Reading a beta-sheet face: a helical minibinder on a VOC family protein

The surface covered here is a mostly greasy patch of beta strands, rimmed by loops that bring polar and acidic side chains. It belongs to a VOC family protein from an Acidimicrobiia bacterium, and the binder is a 66-residue helical minibinder. Structures and verdicts alike are computed, never measured: each judgement on binding comes from a model's prediction, and whether any of these designs really binds is unknown.

Target sequence: MFEGNVLVPMLPASDIDRAKSFYADKLGMKPIAERDGDLRYEAGGGWFIVYPSGSAGTNQATAATWEIEDIDAAVTEMKSRGVEFQDFEIEGMEMENSILTSPTGARAAWFFDSERNILGLMQQPV

Starting binder: SRRYIRLLFHYMPFFLNSEDYDASEKVLDNIVEAFEAAGDATEEEREKFMKFAELIKKEIEKKKNQ

Modelled complex:
């Protein structure tokens, strides 16, 4: 049943107009639809929704992650636009330019959207 | 094995920012147990995954003892 159906990720926002501005100005994303107060965004062949909720920013884990080809370029550009990245201090795994390189060779970074949702970027080893 | 690496990254902010150190350790241990039970990693993949998990666990323990 579920394998033939679309799963739509949902991200909460305390201020939907603020979220719309963040995704446009910081991430270069425009909604593909705005319905009943929700913002719908395209994501790699599917879509996700940003919706009004007072619970925005309460999830301490990653809410969603983009897999991308060039994490160095992405992080540099996003920082130039004012995106706030999380820096972790982990003995034995250093972060450079807010990018963590794991022992497996995968590289990742974490940032906050305007609503304090934690979002991730990941680049698999080449 | 990519699934379990992705889970470590997914929970990284929780592992490093949460003050519930017992919950953090439990989540980490569960991911490691699932990885080992799956048994589909090469020796090299296993060594790298276990090193990754070890470094995270040491950081959780360091914060717990502060």

On the target, Ala106, Ala108, Trp110, Ile118 and Met122 supply much of the greasy strand surface, with Glu67 adding a negative charge. Around them lie the Gln60–Thr62 loop, the loop from Gln86 to Met93, which includes the acidic Glu89 and Glu91, and the Pro103–Thr104 turn.

The binder reaches this surface with two helices. In helix 1, Phe9, Met12 and Pro13 cover the strands and Phe88, while Arg6 forms a salt bridge with Glu67. In helix 3, Phe52 and Leu55 lie against Met93 and its neighbors. Each step below mutates the running best, which at first is this starting design.

1. The mutations are Phe52→His and Glu59→Lys, both in the binder's helix 3. Together they are predicted to be very harmful, and the running best stays as it was. Before the change, Phe52 lies against the target's Met93, Ser102 and Pro103, and Glu59 rests on Ile90. The variant has no reliable modelled pose, so its new contacts cannot be read. Histidine is more polar than phenylalanine, which may suit this greasy contact poorly, but the pair leaves the blame unassigned.

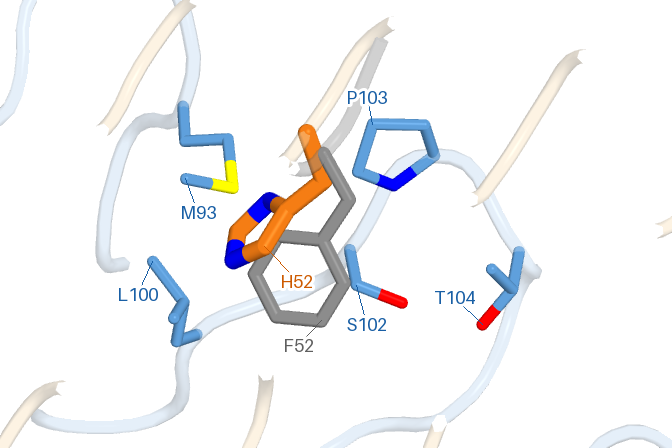
Phe52→His in the binder, with the old side chain gray, the new one orange and the target's Met93, Leu100, Ser102, Pro103 and Thr104 blue; the variant is laid onto the earlier design's pose. Each close-up shows one of several predicted models, with close polar atoms joined by dashes; the description keeps to bonds found in a majority of the models.

2. Glu59→Ile is the only mutation in this step. The predicted effect is negative, so the running best is kept. Glu59 sits in helix 3, where it touches the target's Ile90. A greasy isoleucine might look like a natural partner there, yet the model finds no dependable pose for it. The known contacts do not explain the loss.

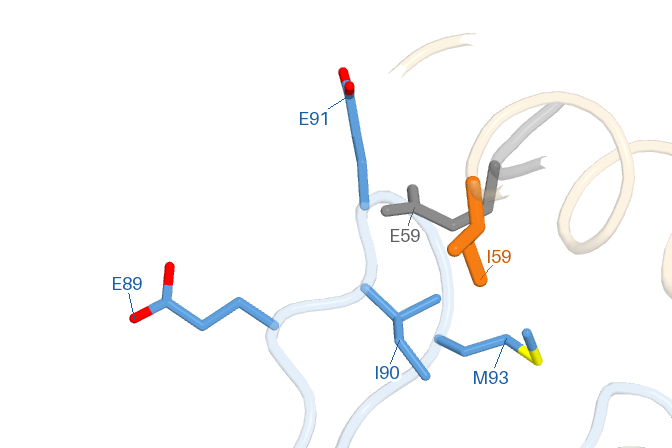
Glu59→Ile in the binder, near the target's Glu89, Ile90, Glu91 and Met93.

3. This step combines Phe52→Tyr and Lys62→Asp, again in helix 3. The modelled interface deteriorates sharply, and the running best is unchanged. Tyrosine keeps the aromatic ring of Phe52 but adds a polar hydroxyl, while Lys62 has no steady target contact to lose. As no trustworthy pose emerges, the fate of the contacts with Met93, Ser102 and Pro103 is unknown. The added polarity may be unwelcome at position 52, though Lys62→Asp could also be responsible.

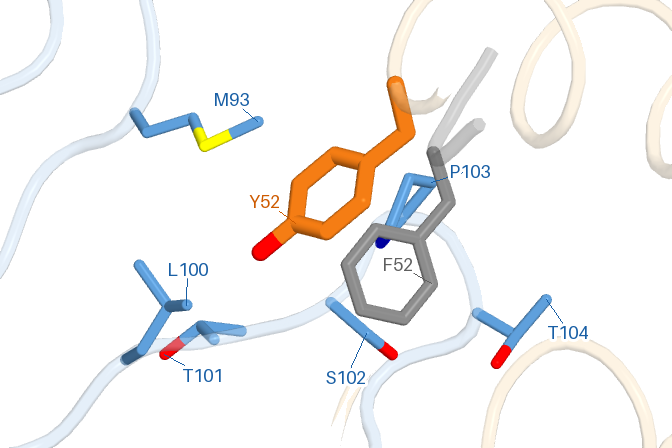
Phe52→Tyr in the binder, near the target's Met93, Leu100, Thr101, Ser102, Pro103 and Thr104.

4. Met12→Glu changes the middle of helix 1. It is predicted to be very harmful and is not carried forward. Met12 lies against two large aromatic residues of the target, Phe88 and Trp110. Glutamate replaces that greasy side chain with a negative charge, a likely reason for the loss. The variant's own contacts cannot be read with any confidence.

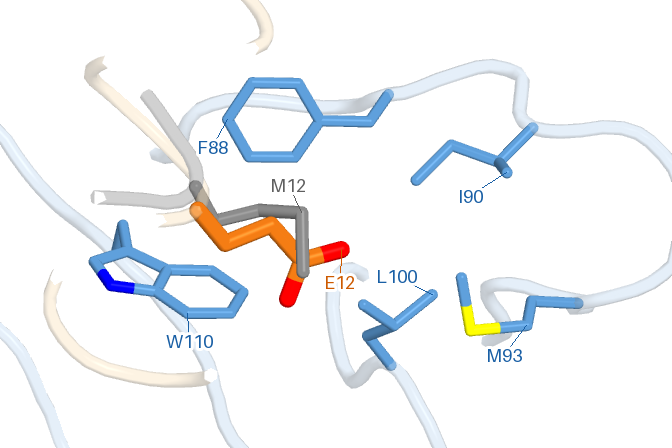
Met12→Glu in the binder, near the target's Phe88, Ile90, Met93, Leu100 and Trp110.

5. Two helix 1 mutations come together: Arg6→Met and Tyr11→Ser. The predicted effect is negative, and the running best stays in place. Arg6 gives up its salt bridge with the target's Glu67, and Met6 touches Met122 instead. Ser11 loses Tyr11's contact with Ala61. Elsewhere, Phe9's backbone hydrogen bond to Trp110 and Met12's contact with Phe88 also disappear. Leaving Glu67 without its positive partner probably costs something, but the two mutations are not separated.

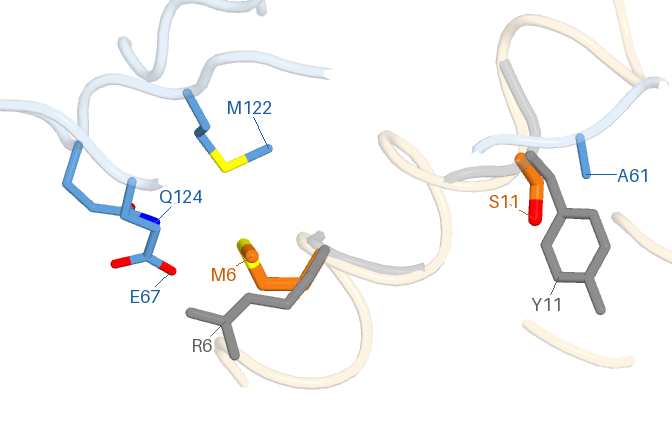
Arg6→Met and Tyr11→Ser in the binder, near the target's Ala61, Glu67, Met122 and Gln124.

6. The mutation is Leu16→Met, toward the end of helix 1. It is predicted to be helpful, and Met16 joins the running best. Both side chains rest on the target's Phe88 and Ile90, so the direct contacts are the same. The visible difference is in helix 3, where Lys62 now forms a salt bridge with Glu91. That pairing of opposite charges may contribute to the gain.

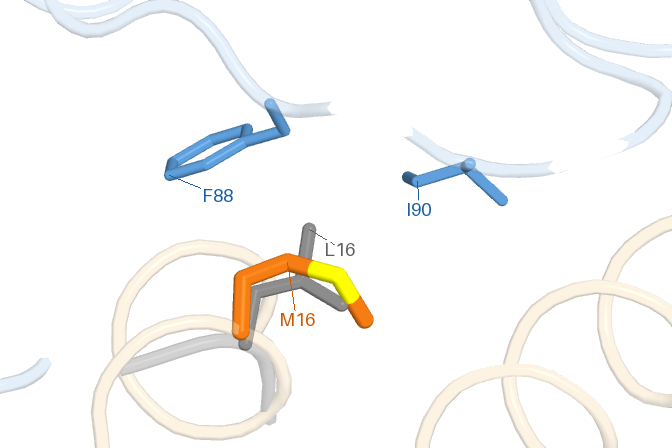
Leu16→Met in the binder, near the target's Phe88 and Ile90.

7. Arg2→Thr and Asn17→Tyr alter both ends of helix 1. The pair is predicted to be harmful, so the running best does not change. Arg2 has only a marginal contact with the target's Gln124, and Thr2 has none. Asn17 trades its hydrogen bond with Gln86 for contacts with Gln86 and Phe88, and Tyr17's side chain bonds to the backbone of Asp87. Against these gains, Pro13 loses Phe88, Lys48 loses Pro103 and Lys62 loses its salt bridge with Glu91. The larger tyrosine may disturb its surroundings, but the pair does not prove it.

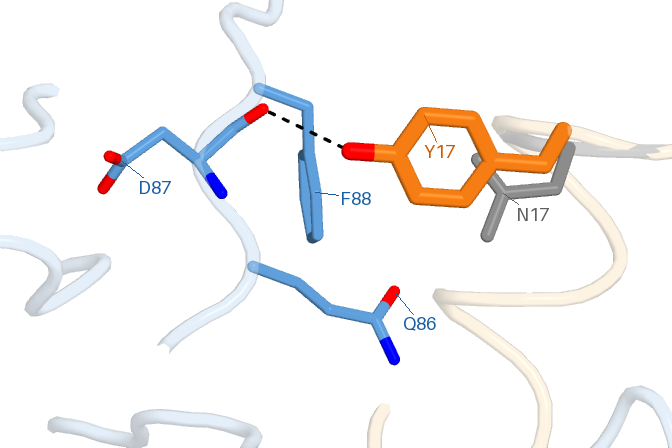
Asn17→Tyr in the binder, near the target's Gln86, Asp87 and Phe88.

8. Phe49→Leu is a single mutation in helix 3. The predicted effect is neutral, and the running best is retained. Phenylalanine only grazes the target's Thr104, and so does leucine. With so slight a contact before and after, there may be little for the ring to contribute.

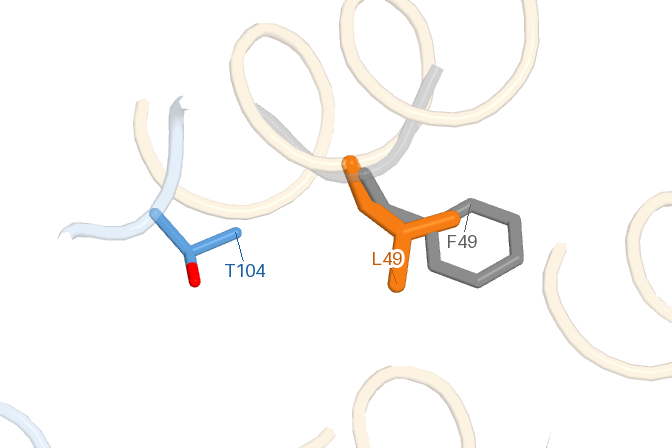
Phe49→Leu in the binder, near the target's Thr104.

9. Phe9→Leu and Pro13→Ser both fall in the central part of helix 1. The modelled interface deteriorates badly, and neither is kept. Phe9 spans the target's Ser102, Ala106, Ala108, Trp110 and Met122, whereas Leu9 keeps only Trp110 and loses the backbone hydrogen bond to it. Ser13 gains hydrogen bonds to Thr62 but gives up Phe88 and Trp110, keeping Ile118. His10 also loses some of its contacts with Ala61 and Thr62. The smaller, non-aromatic Leu9 probably covers too little, though Pro13→Ser may share the blame.

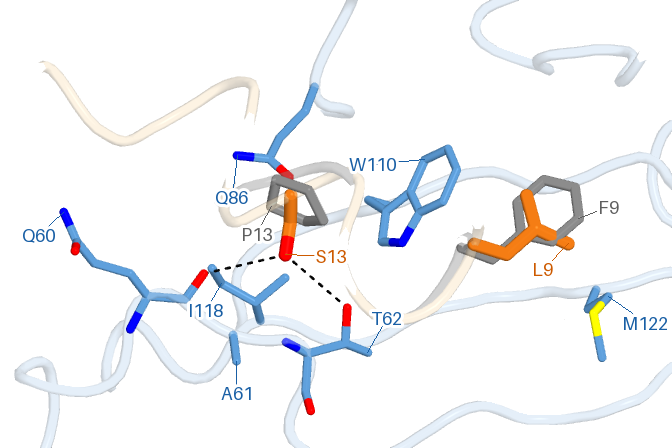
Phe9→Leu and Pro13→Ser in the binder, near the target's Gln60, Ala61, Thr62, Gln86, Trp110, Ile118 and Met122.

10. Here Met16→Phe in helix 1 is paired with Lys51→Ile in helix 3. The predicted effect is negligible, and the running best keeps Met16 and Lys51. Phe16 still rests on the target's Phe88 and Ile90, and Ile51 still touches Pro103. Pro13 gains Ala61, while Glu59 makes a side-chain hydrogen bond to the backbone of Glu91 but also sits near that residue's like charge. Preserved contacts at both mutated positions fit the flat result.

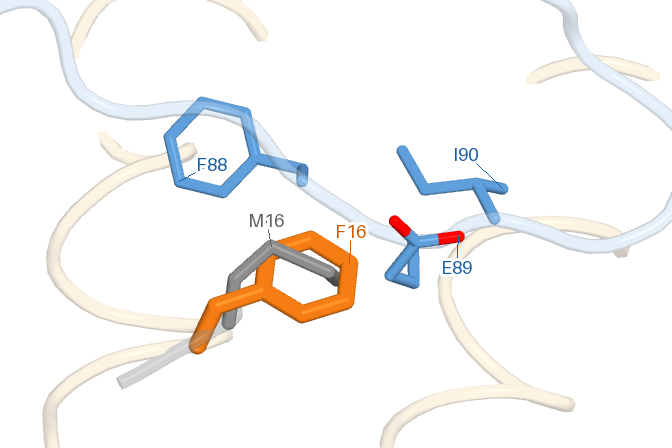
Met16→Phe in the binder, near the target's Phe88, Glu89 and Ile90.

11. His10→Lys in helix 1 is combined with Glu59→Gln in helix 3. The pair is predicted to be helpful, and both mutations enter the running best. Lys10 no longer lies against the target's Ala61 and Thr62, but the hydrogen bonds with Thr62 remain, from both backbone and side chain. Gln59 keeps Ile90, adds contact with Glu89 and hydrogen-bonds to that residue's backbone. A neutral, polar side chain plausibly suits this acidic loop, but the share of each mutation is unknown.

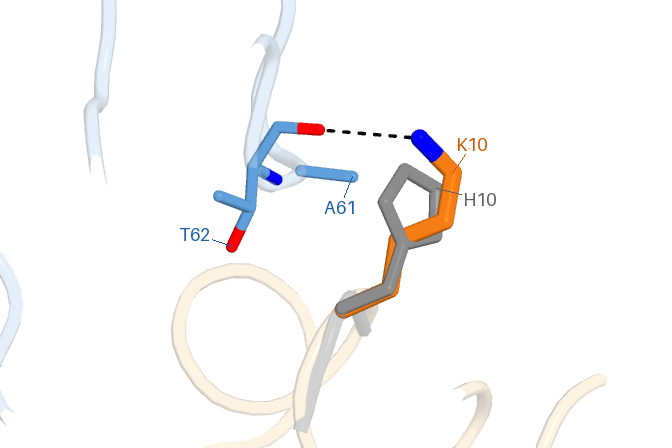
His10→Lys in the binder, near the target's Ala61 and Thr62.

12. Arg3→Glu and Ile5→Val sit near the start of helix 1. The modelled interface improves, and the running best takes up both. Residue 3 has no steady target contact before or after, and Val5 touches Thr104 just as Ile5 does. The gains lie nearby: Arg6 now also contacts Met122, and Phe9 reaches Arg107. These extra contacts may help, but nothing shows which mutation brings them.

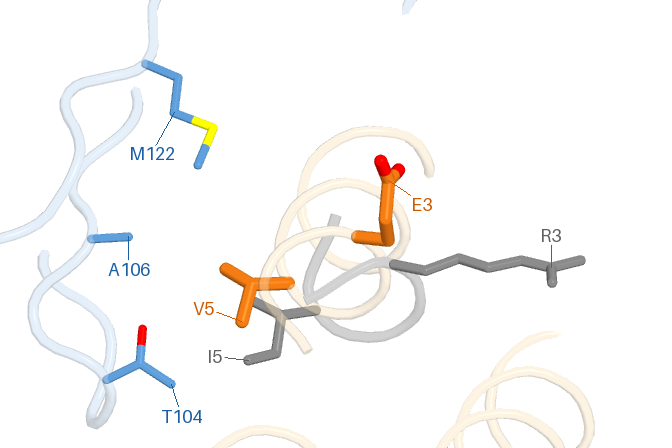
Arg3→Glu and Ile5→Val in the binder, near the target's Thr104, Ala106 and Met122.

13. This step joins Phe9→Tyr in helix 1 with Gln59→Phe in helix 3. It is predicted to be very harmful, and the running best remains. Tyr9 gains hydrogen bonds to the target's Ser102 and to the backbone of Ala106, and keeps Ala106, Ala108, Trp110 and Met122, but no longer lies against Ser102 or Arg107. Phe59 touches Glu89 and Ile90 but cannot replace Gln59's side-chain hydrogen bond. Arg6 also loses Met122, and Pro13 loses Phe88. A polar hydroxyl in a greasy site is one possible cost, the lost glutamine bond another.

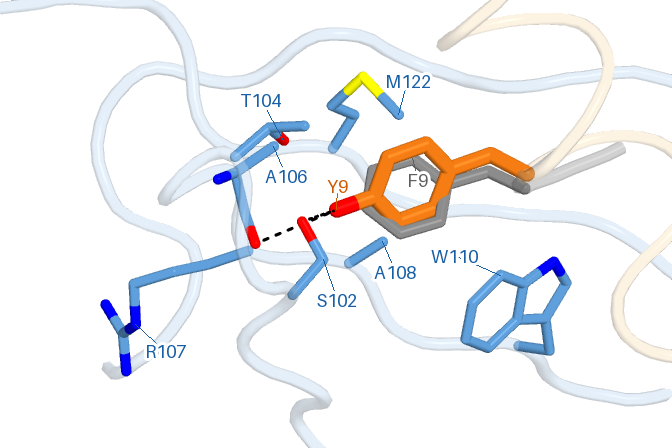
Phe9→Tyr in the binder, near the target's Ser102, Thr104, Ala106, Arg107, Ala108, Trp110 and Met122.

14. Arg2→Lys in helix 1 comes with Ile56→Thr in helix 3. The predicted effect is strongly negative, and neither is adopted. Lys2 loses Arg2's faint contact with the target's Gln124, while Thr56 grazes Met93 much as Ile56 does. Met12 even gains Leu100, and Phe14 gains Ala61. The contacts do not account for so large a drop.

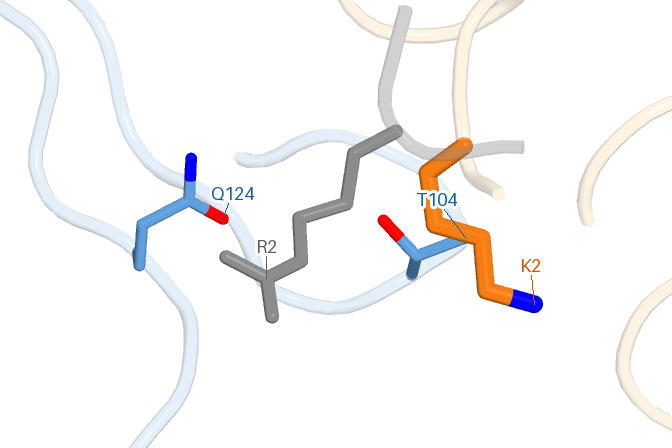
Arg2→Lys in the binder, near the target's Thr104 and Gln124.

15. Arg2→Asn and Lys58→Leu are tried together, one in each helix. They are predicted to be harmless but bring no gain, so the running best stands. Asn2 loses the slight contact with the target's Gln124, and residue 58 has no steady target contact in either form. Arg2's weak contact may therefore matter little.

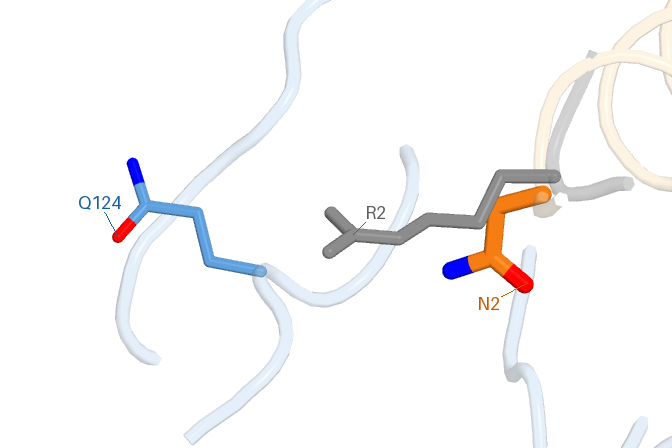
Arg2→Asn in the binder, near the target's Gln124.

16. Lys48→Ala shortens a side chain in helix 3. The modelled interface is essentially unchanged, and the running best keeps Lys48. The lysine touches the target's Pro103 and Thr104, and the much smaller alanine keeps only Thr104. The contact with Pro103 seems to add little here.

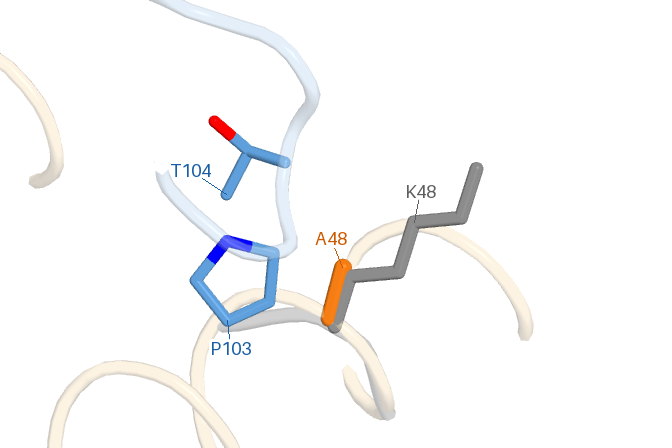
Lys48→Ala in the binder, near the target's Pro103 and Thr104.

The best design overall is therefore the one reached at step 12. It carries Arg3→Glu, Ile5→Val, His10→Lys, Leu16→Met and Glu59→Gln, and is predicted to be far better than the starting design.

Final binder: SREYVRLLFKYMPFFMNSEDYDASEKVLDNIVEAFEAAGDATEEEREKFMKFAELIKKQIEKKKNQ

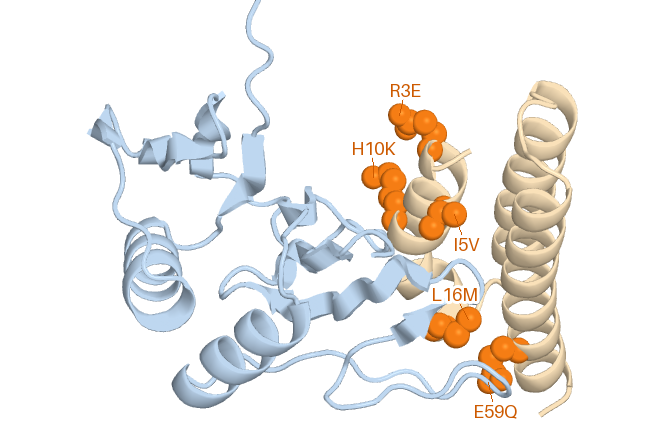
The whole final complex, with the target pale blue, the binder pale orange and the side chains that differ from the start shown as orange spheres.

What this target wants, as far as the predictions go, is a greasy center with well-placed polar contacts around it. At binder position 9 they favor phenylalanine against the strands around Trp110; leucine and tyrosine both fare far worse, though each arrives with a second mutation. Position 52 likewise favors phenylalanine over histidine or tyrosine, with the same caution. Position 12 calls for a greasy side chain such as methionine, and a negative charge there is the clearest thing to avoid. Position 16 favors methionine over leucine, and phenylalanine appears tolerable.

At the rim, the predictions favor keeping Arg6 opposite Glu67 and Lys62 near Glu91. Position 59 seems to want glutamine, which can bond to the loop's backbone; isoleucine alone is harmful, and lysine and phenylalanine appear only in failing pairs. Lysine at position 10 keeps the bonds with Thr62, and asparagine at 17 looks safer than tyrosine. Positions 48 and 49 tolerate change, while Ile56 is best left alone until its mutation is tested by itself.